Shaping a nanobody against a helical core-binding domain

The target is a core-binding (CB) domain-containing protein from Bacillaceae, possibly just one domain of the full protein. The site is mostly helical, with exposed hydrophobic side chains bordered by polar and charged ones.

Target sequence: MNFHHAIDEFLLYLQVEKNYAANTLTGYAYDLKSLEQFLLAHNRPLDVSQLQTSTIRRFIQDQVLQHKISPKTVHRRISCLHSFSNFCLHEKLIETVYIHPSTLIINAFII

Starting nanobody: DVQLVESGGGLVQPGGSLRLSCAASESSFLYHIRAWYRQGPGEQRELVAVIFYGGLTSYADSVKGRFTISRDNAKNMVYLLMSNLRPEDTAVYYCNRGEDDPWGQGTQVTVSS

In silico complex, binder last:
């Protein structure tokens, strides 16, 4: 599924079914925009197939090392991507990929 | 880098209406989030409204039902239609598309009886 379509469905789900406030939705949208920019910069397709642990680990490493984002922002982006990946798996937009949360958490604290 | 220019502010009486505009200086290629923020005297900047990738919108509770965010992708414009304005809506209004974007000058809205 196209990355933008999946993001639209995710934000709609969070707003309607989880009643998320505008600030949280906006923060998550910014986090997903950062991942989109990473995929584009590395000539990767804008597709939910990119929601794999190896890709997400490289994205977080890039954010920390190249963009020097704060630990608080790193934690929010990991939380967003974990939530988004679970949404995509639950909605069967991705069928065979499991993102390991401890790997993402380790990258956030180590790097 | 894209520059965003806010306009349409002014002095208006309570209960009045005003439409703010946000113009981008460069063409839009892909996916754009546009958000309106405001900052009143001595206050922190707060989110007012946001329009997302596919046109989904969200509003701060303080403006729900009174404000409407919209966009025109062909003109690369985002608007904020403010209705039933109150004195507490007095602020400088800013348009932004991401946390990393610099803030512009903003546009002053003053609601005064």
């Amino acid at each position: 599924m196209n990355f933008h379509h999946a993001i639209d469905e995710f934000l709609l789900y969070l707003q309607v079914e989880k009643n998320y406030a505008a600030n949280t939705l906006t923060g998550y949208a910014y986090d997903l925009k950062s991942l989109e920019q990473f995929l584009l910069a590395h000539n990767r397709p804008l597709d939910v197939s990119q929601l794999q642990t190896s890709t997400i680990r490289r994205f977080i490493q890039d954010q920390v090392l190249q963009h020097k984002i704060s630990p608080k922002t790193v934690h929010r982006r990991i939380s967003c991507l974990h939530s988004f990946s679970n949404f995509c798996l639950h909605e069967k937009l991705i069928e065979t990929v499991y993102i390991h949360p401890s790997t993402l958490i380790i990258n956030a604290f180590i790097i | 880098d894209v520059q965003l220019v806010e306009s349409g502010g002014g002095l208006v009486q309570p209960g009045g209406s005003l439409r703010l505009s946000c113009a981008a200086s460069e063409s839009s290629f892909l996916y754009h989030i546009r958000a309106w923020y405001r900052q009143g005297p001595g206050e922190q900047r707060e989110l007012v409204a946001v329009i997302f990738y596919g046109g989904l919108t969200s509003y701060a509770d303080s403006v729900k039902g009174r404000f409407t965010i919209s966009r025109d992708n062909a003109k690369n414009m985002v608007y904020l239609l403010m209705s039933n304005l109150r004195p507490e809506d007095t602020a400088v209004y800013y348009c932004n598309r991401g946390e990393d974007d610099p803030w512009g000058q903003g546009t002053q809205v003053t609601v005064s009886s």

Numbering is sequential along each chain, with no antibody scheme applied. All structures and outcomes here are computed predictions, unverified by experiment. Each candidate mutates the running best, initially the starting nanobody, and is compared with it.

Problem: What do F52L, Y53R and G98V do together? In the binder's CDR2, F52 rests on target L11, L25, T26 and A29, and Y53 on target I7. In CDR3, G98 grazes target Y30.

Solution: The combination is predicted to be severely damaging and is dropped. No reliable bound arrangement emerges. Losing the aromatic rings may uncover hydrophobic surface, but no single mutation can be blamed.

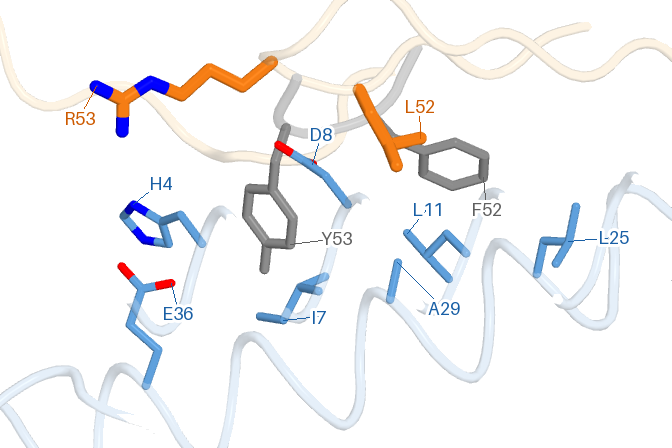
F52L and Y53R overlaid on the earlier pose near target I7, L11 and L25, with old side chains gray, new ones orange and target residues blue. In every panel, a dashed line is a polar contact in that particular model; a bond that most other predictions lack is treated as absent in the text.

Problem: How do Y31T and Y53Q fare? In CDR1, Y31 lies against target H4 and E36, while Y53 touches target I7.

Solution: The modelled interface improves, making this the running best. T31 hydrogen-bonds through its backbone to target K33, and Q53 settles against target H4. Smaller polar residues may suit this edge of the site, though their contributions cannot be separated.

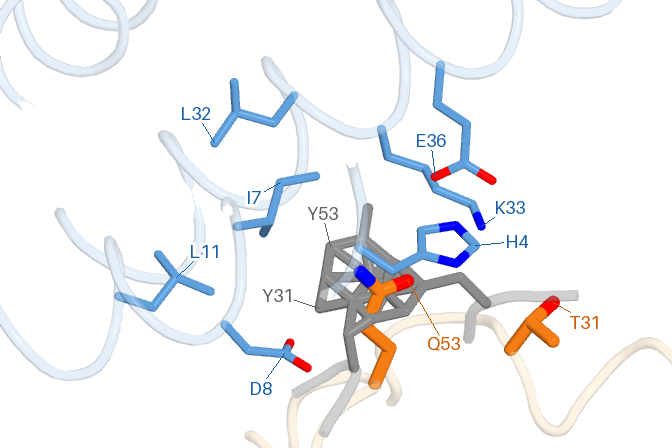
Y31T and Y53Q near target H4, I7, K33 and E36.

Problem: What about S58W with E99I? Binder S58 sits against target A22. In CDR3, E99 leans on target Y30 and forms salt bridges with R76 and R77.

Solution: This is expected to hurt badly, and the running best stands. The binder's placement becomes uncertain. Isoleucine cannot pair with the arginines, and tryptophan may crowd A22.

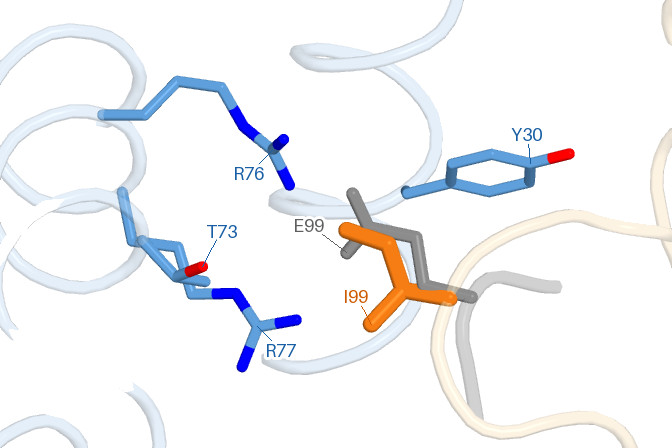
E99I overlaid on the earlier pose near target Y30, R76 and R77.

Problem: What follows from S58L and Y59H? Both CDR2 residues face target A22, S58 closely and Y59 only glancingly.

Solution: The candidate is a far poorer predicted binder, lacks a dependable pose and is discarded. E99 is intact this time, so perhaps position 58 has little spare room, although Y59H could also be responsible.

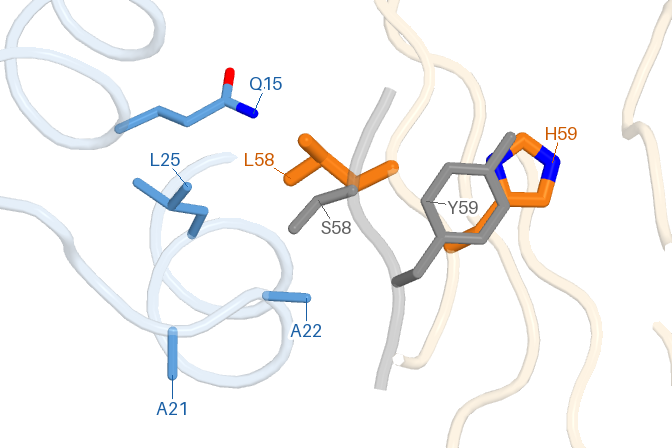
S58L and Y59H near target Q15, A22 and L25.

Problem: What happens with G54H and G98L? These binder glycines only brush target D8 and Y30, respectively.

Solution: The pair is computed to be highly unfavorable and is rejected. No convincing complex forms. Glycine allows close approach and unusual backbone angles, either of which these loops may need.

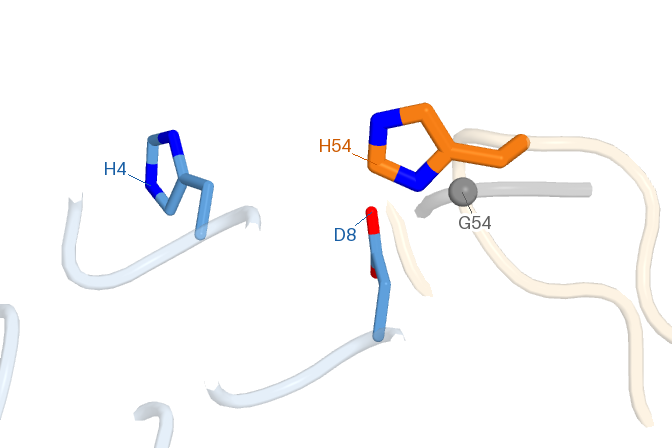
G54H overlaid on the earlier pose near target H4 and D8.

Problem: How does F52L behave alongside Y59W? Binder F52 spans target L11, L25, T26 and A29, while Y59 skims A22.

Solution: The modelled interface deteriorates, so neither mutation is kept. L52 retains only target L11, and W59 still hardly reaches A22. Leucine seems too small to cover the patch beneath the phenylalanine ring.

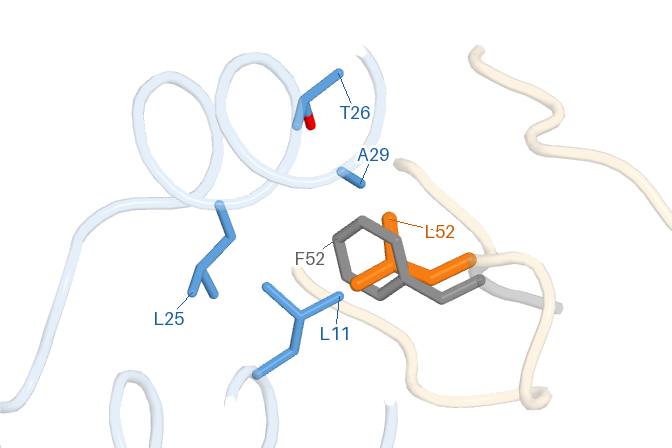
F52L near target L11, L25, T26 and A29.

Problem: What is the effect of Q53V, L56I and G98V? Binder Q53 touches target H4, L56 nestles against L11, L12 and Q15, and G98 lies lightly on Y30.

Solution: These are expected to hurt greatly and go no further. The pose is too uncertain to read. Each new side chain branches beside the backbone, which could strain the loops.

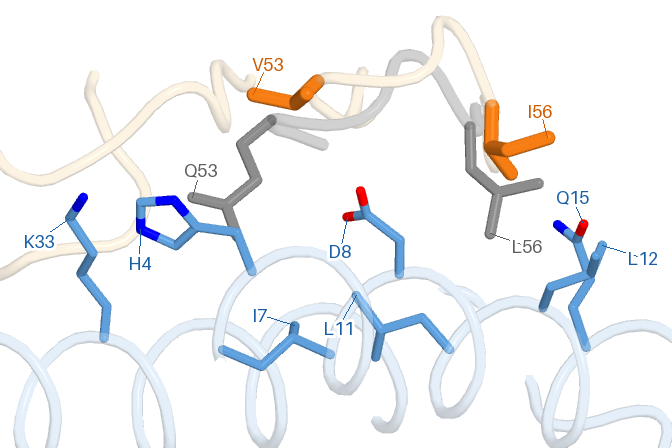
Q53V and L56I overlaid on the earlier pose near target H4, L11, L12 and Q15.

Problem: How does CDR1 respond to L30I, T31Y and I33P? Binder L30 has no lasting target contact, T31 makes a backbone hydrogen bond to K33, and I33 rests on A29 and Y30.

Solution: The set is predicted to be tolerated, with no clear gain, so the running best stays. I30 remains unengaged, Y31 keeps the backbone bond and reaches target H4, and P33 preserves isoleucine's contacts. Binder Y37 also hydrogen-bonds to target Y30. The contacts do not explain why these additions yield so little.

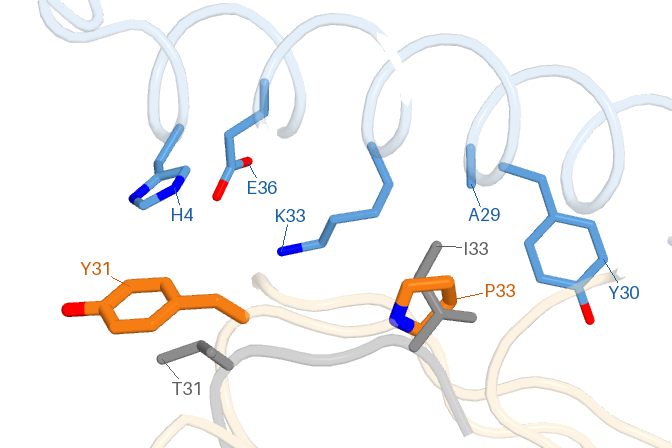
T31Y and I33P near target H4, A29, Y30 and K33.

Problem: What comes of F52Y and E99Y? Binder F52 covers the patch around target L11 and L25, and E99 pairs with target R76 and R77.

Solution: The result is computed to be very unfavorable, has no trustworthy pose and is set aside. Tyrosine may bury a hydroxyl in greasy surroundings at 52, and it removes the complementary charge at 99.

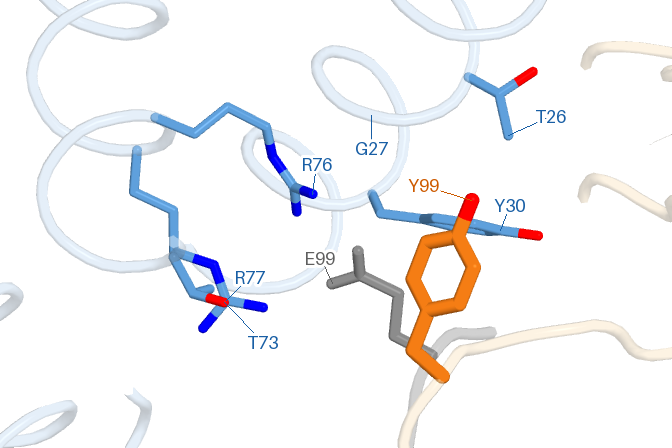
E99Y overlaid on the earlier pose near target Y30, R76 and R77.

Problem: Where do G54A, T57L and Y59L lead? In CDR2, G54 grazes target D8, T57 hydrogen-bonds through its backbone to Q15, and Y59 brushes A22.

Solution: They give a much poorer predicted binder, which is dropped. Its position on the target is unresolved. Leucine could make the same backbone bond, so a disturbed loop shape is a plausible cause.

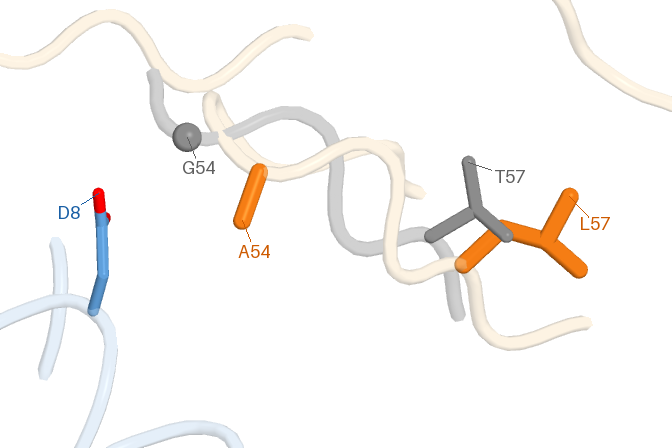
G54A and T57L, with target D8.

Problem: How about G54Y with L56M? Binder G54 is barely in reach of target D8, while L56 lies on L11, L12 and Q15.

Solution: The modelled interface deteriorates sharply, leaving the running best unchanged. Yet Y54 touches target H5 and D8, and M56 keeps leucine's partners. The contacts alone do not explain the loss, though replacing glycine may strain the turn.

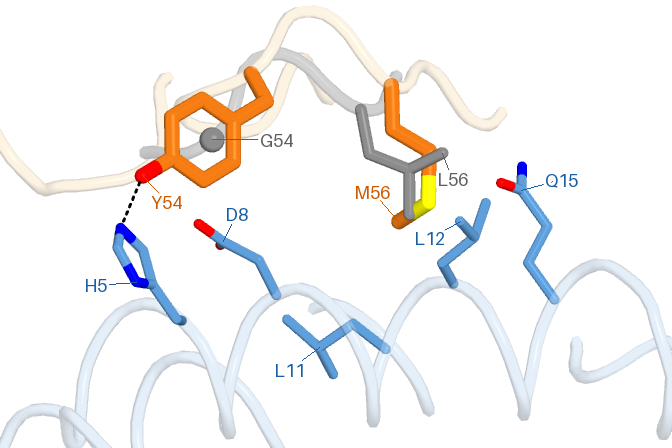
G54Y and L56M near target H5, D8, L11, L12 and Q15.

Problem: What do G54L, L56V and G98T bring? The binder glycines skim target D8 and Y30, and L56 meets L11, L12 and Q15.

Solution: The trio is predicted to be strongly damaging and is not retained. No credible binding arrangement appears. Valine shortens the reach at 56, and either glycine replacement could distort its loop.

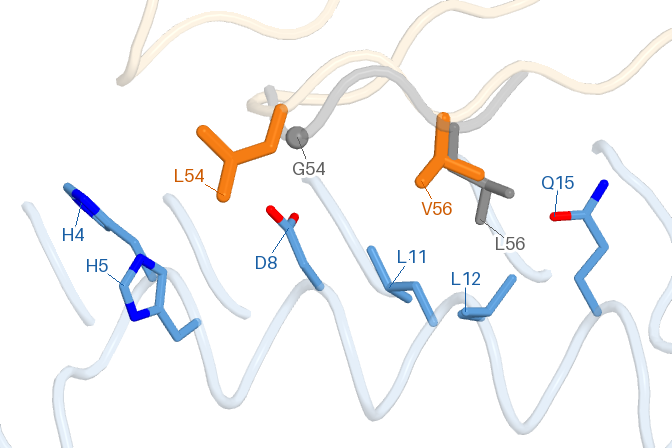
G54L and L56V near target D8, L11, L12 and Q15.

Problem: How do L56Y and G98V compare with the running best? Binder L56 fits against target L11, L12 and Q15, and G98 just touches Y30.

Solution: They are expected to hurt substantially and are discarded, again without a settled pose. Tyrosine may be too bulky at 56, but G98V has appeared only in heavily penalized candidates and could account for this itself.

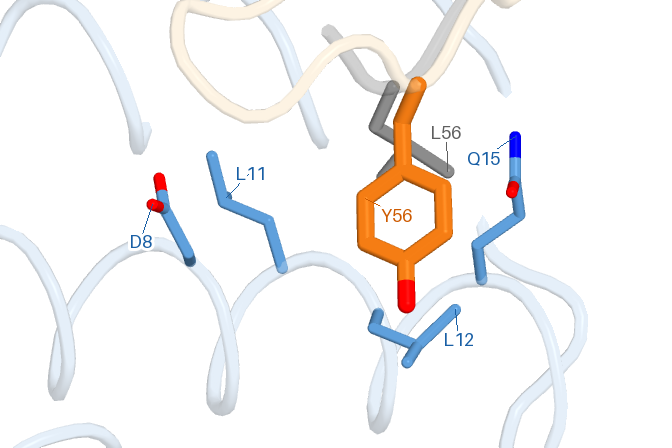
L56Y overlaid on the earlier pose near target L11, L12 and Q15.

Problem: What results from S58D and R97I? Binder S58 contacts target A22, while R97 in CDR3 makes only slight contact with Y30.

Solution: This is a far poorer predicted binder with an uncertain placement, so the running best holds. Aspartate puts a charge against a nonpolar alanine, and isoleucine may reshape CDR3.

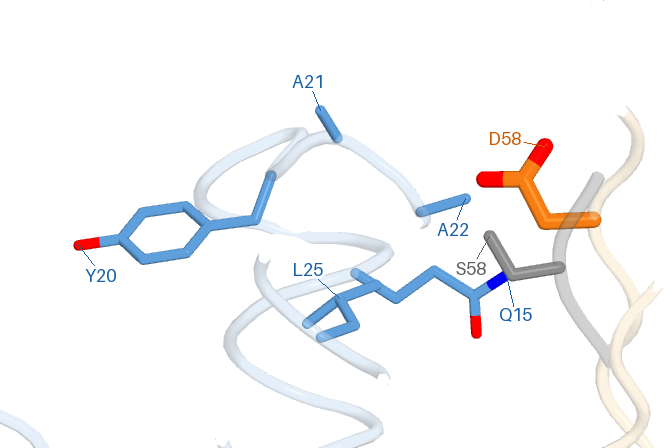
S58D near target Q15, A22 and L25.

Problem: What happens when L30I and T31Y are joined by H32N? Binder L30 makes no persistent contact, T31 bonds through its backbone to target K33, and H32 grazes that lysine.

Solution: The set is predicted to be advantageous and becomes the running best. Y31 now lies across target H4, I7, D8 and L11, hydrogen-bonding to D8 and making backbone bonds with H4 and E36. Binder I30 and I33 touch target K33, binder E26 forms a salt bridge with it, and binder Y37 bonds to target Y30.

N32 has no steady contact, so it may help indirectly by letting CDR1 reseat. However, the earlier candidate with L30I and T31Y also carried I33P, so H32N cannot take sole credit.

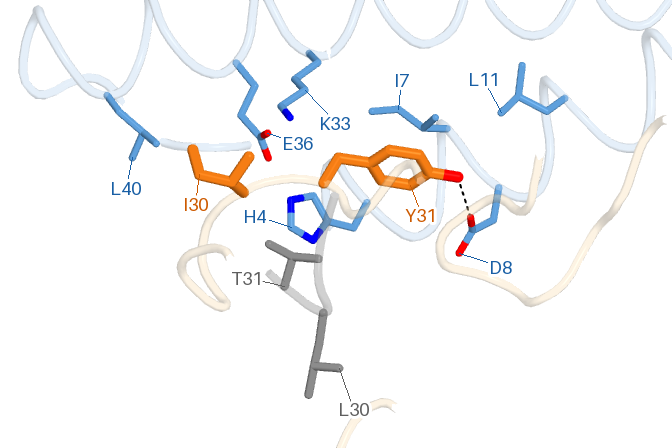
L30I and T31Y near target H4, I7, D8, L11 and K33, with the earlier binder overlaid.

Problem: What do I30S, Q53G and L56M change? Binder I30 leans on target K33, Q53 touches and hydrogen-bonds to H4, and L56 rests on L11, L12 and Q15.

Solution: The outcome is computed to be about neutral, and the mutations are not adopted. S30 and G53 barely reach the target, while M56 keeps leucine's partners. The E26 salt bridge disappears, binder I33 leaves target A29 and K33, and binder R97 nears the like-charged K33. These contacts may be dispensable. Methionine's tolerance here also casts suspicion on G54Y in their earlier pairing.

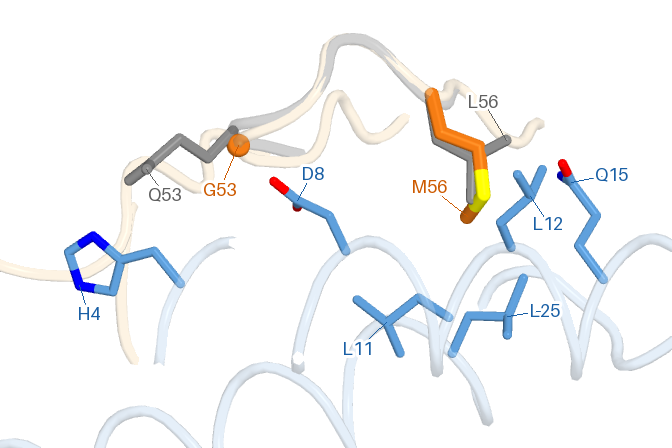
Q53G and L56M near target H4, D8, L11, L12 and Q15.

The overall best is the candidate made with L30I, T31Y and H32N, a far better predicted binder than the start. Since position 31 returns to tyrosine, its net mutations are L30I, H32N and Y53Q.

Final sequence: DVQLVESGGGLVQPGGSLRLSCAASESSFIYNIRAWYRQGPGEQRELVAVIFQGGLTSYADSVKGRFTISRDNAKNMVYLLMSNLRPEDTAVYYCNRGEDDPWGQGTQVTVSS

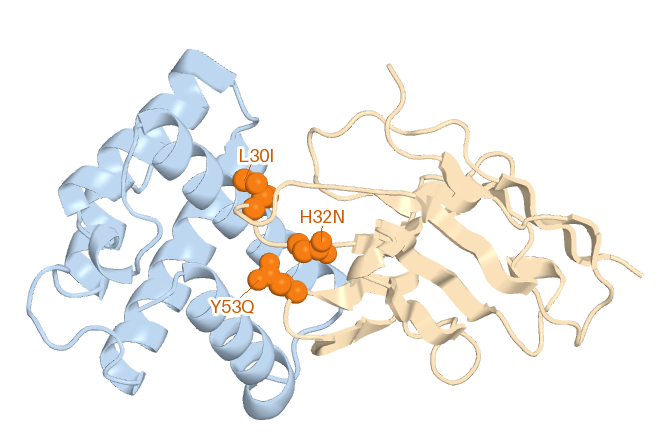
The whole final complex, with the target pale blue, the binder pale orange and side chains that differ from the start as orange spheres.

The predictions favor a hydrophobic center: binder F52 over target L11, L25, T26 and A29, with leucine or methionine at 56 against L11, L12 and Q15. Around it, they favor an acidic E99 facing target R76 and R77, a small neutral S58 against A22, and a CDR1 that lets Y31 lie along the helix from H4 to L11. Binder I33 and Y37 meet target Y30, L47 covers A22 and N23, and T57 bonds through its backbone to Q15. Positions 30 and 53 appear more forgiving.

They disfavor replacing G54 or G98, swapping out F52, adding bulk or charge at 58, and removing the charge at 99. Those mutations always came with others, so each warning is an inference from recurring losses.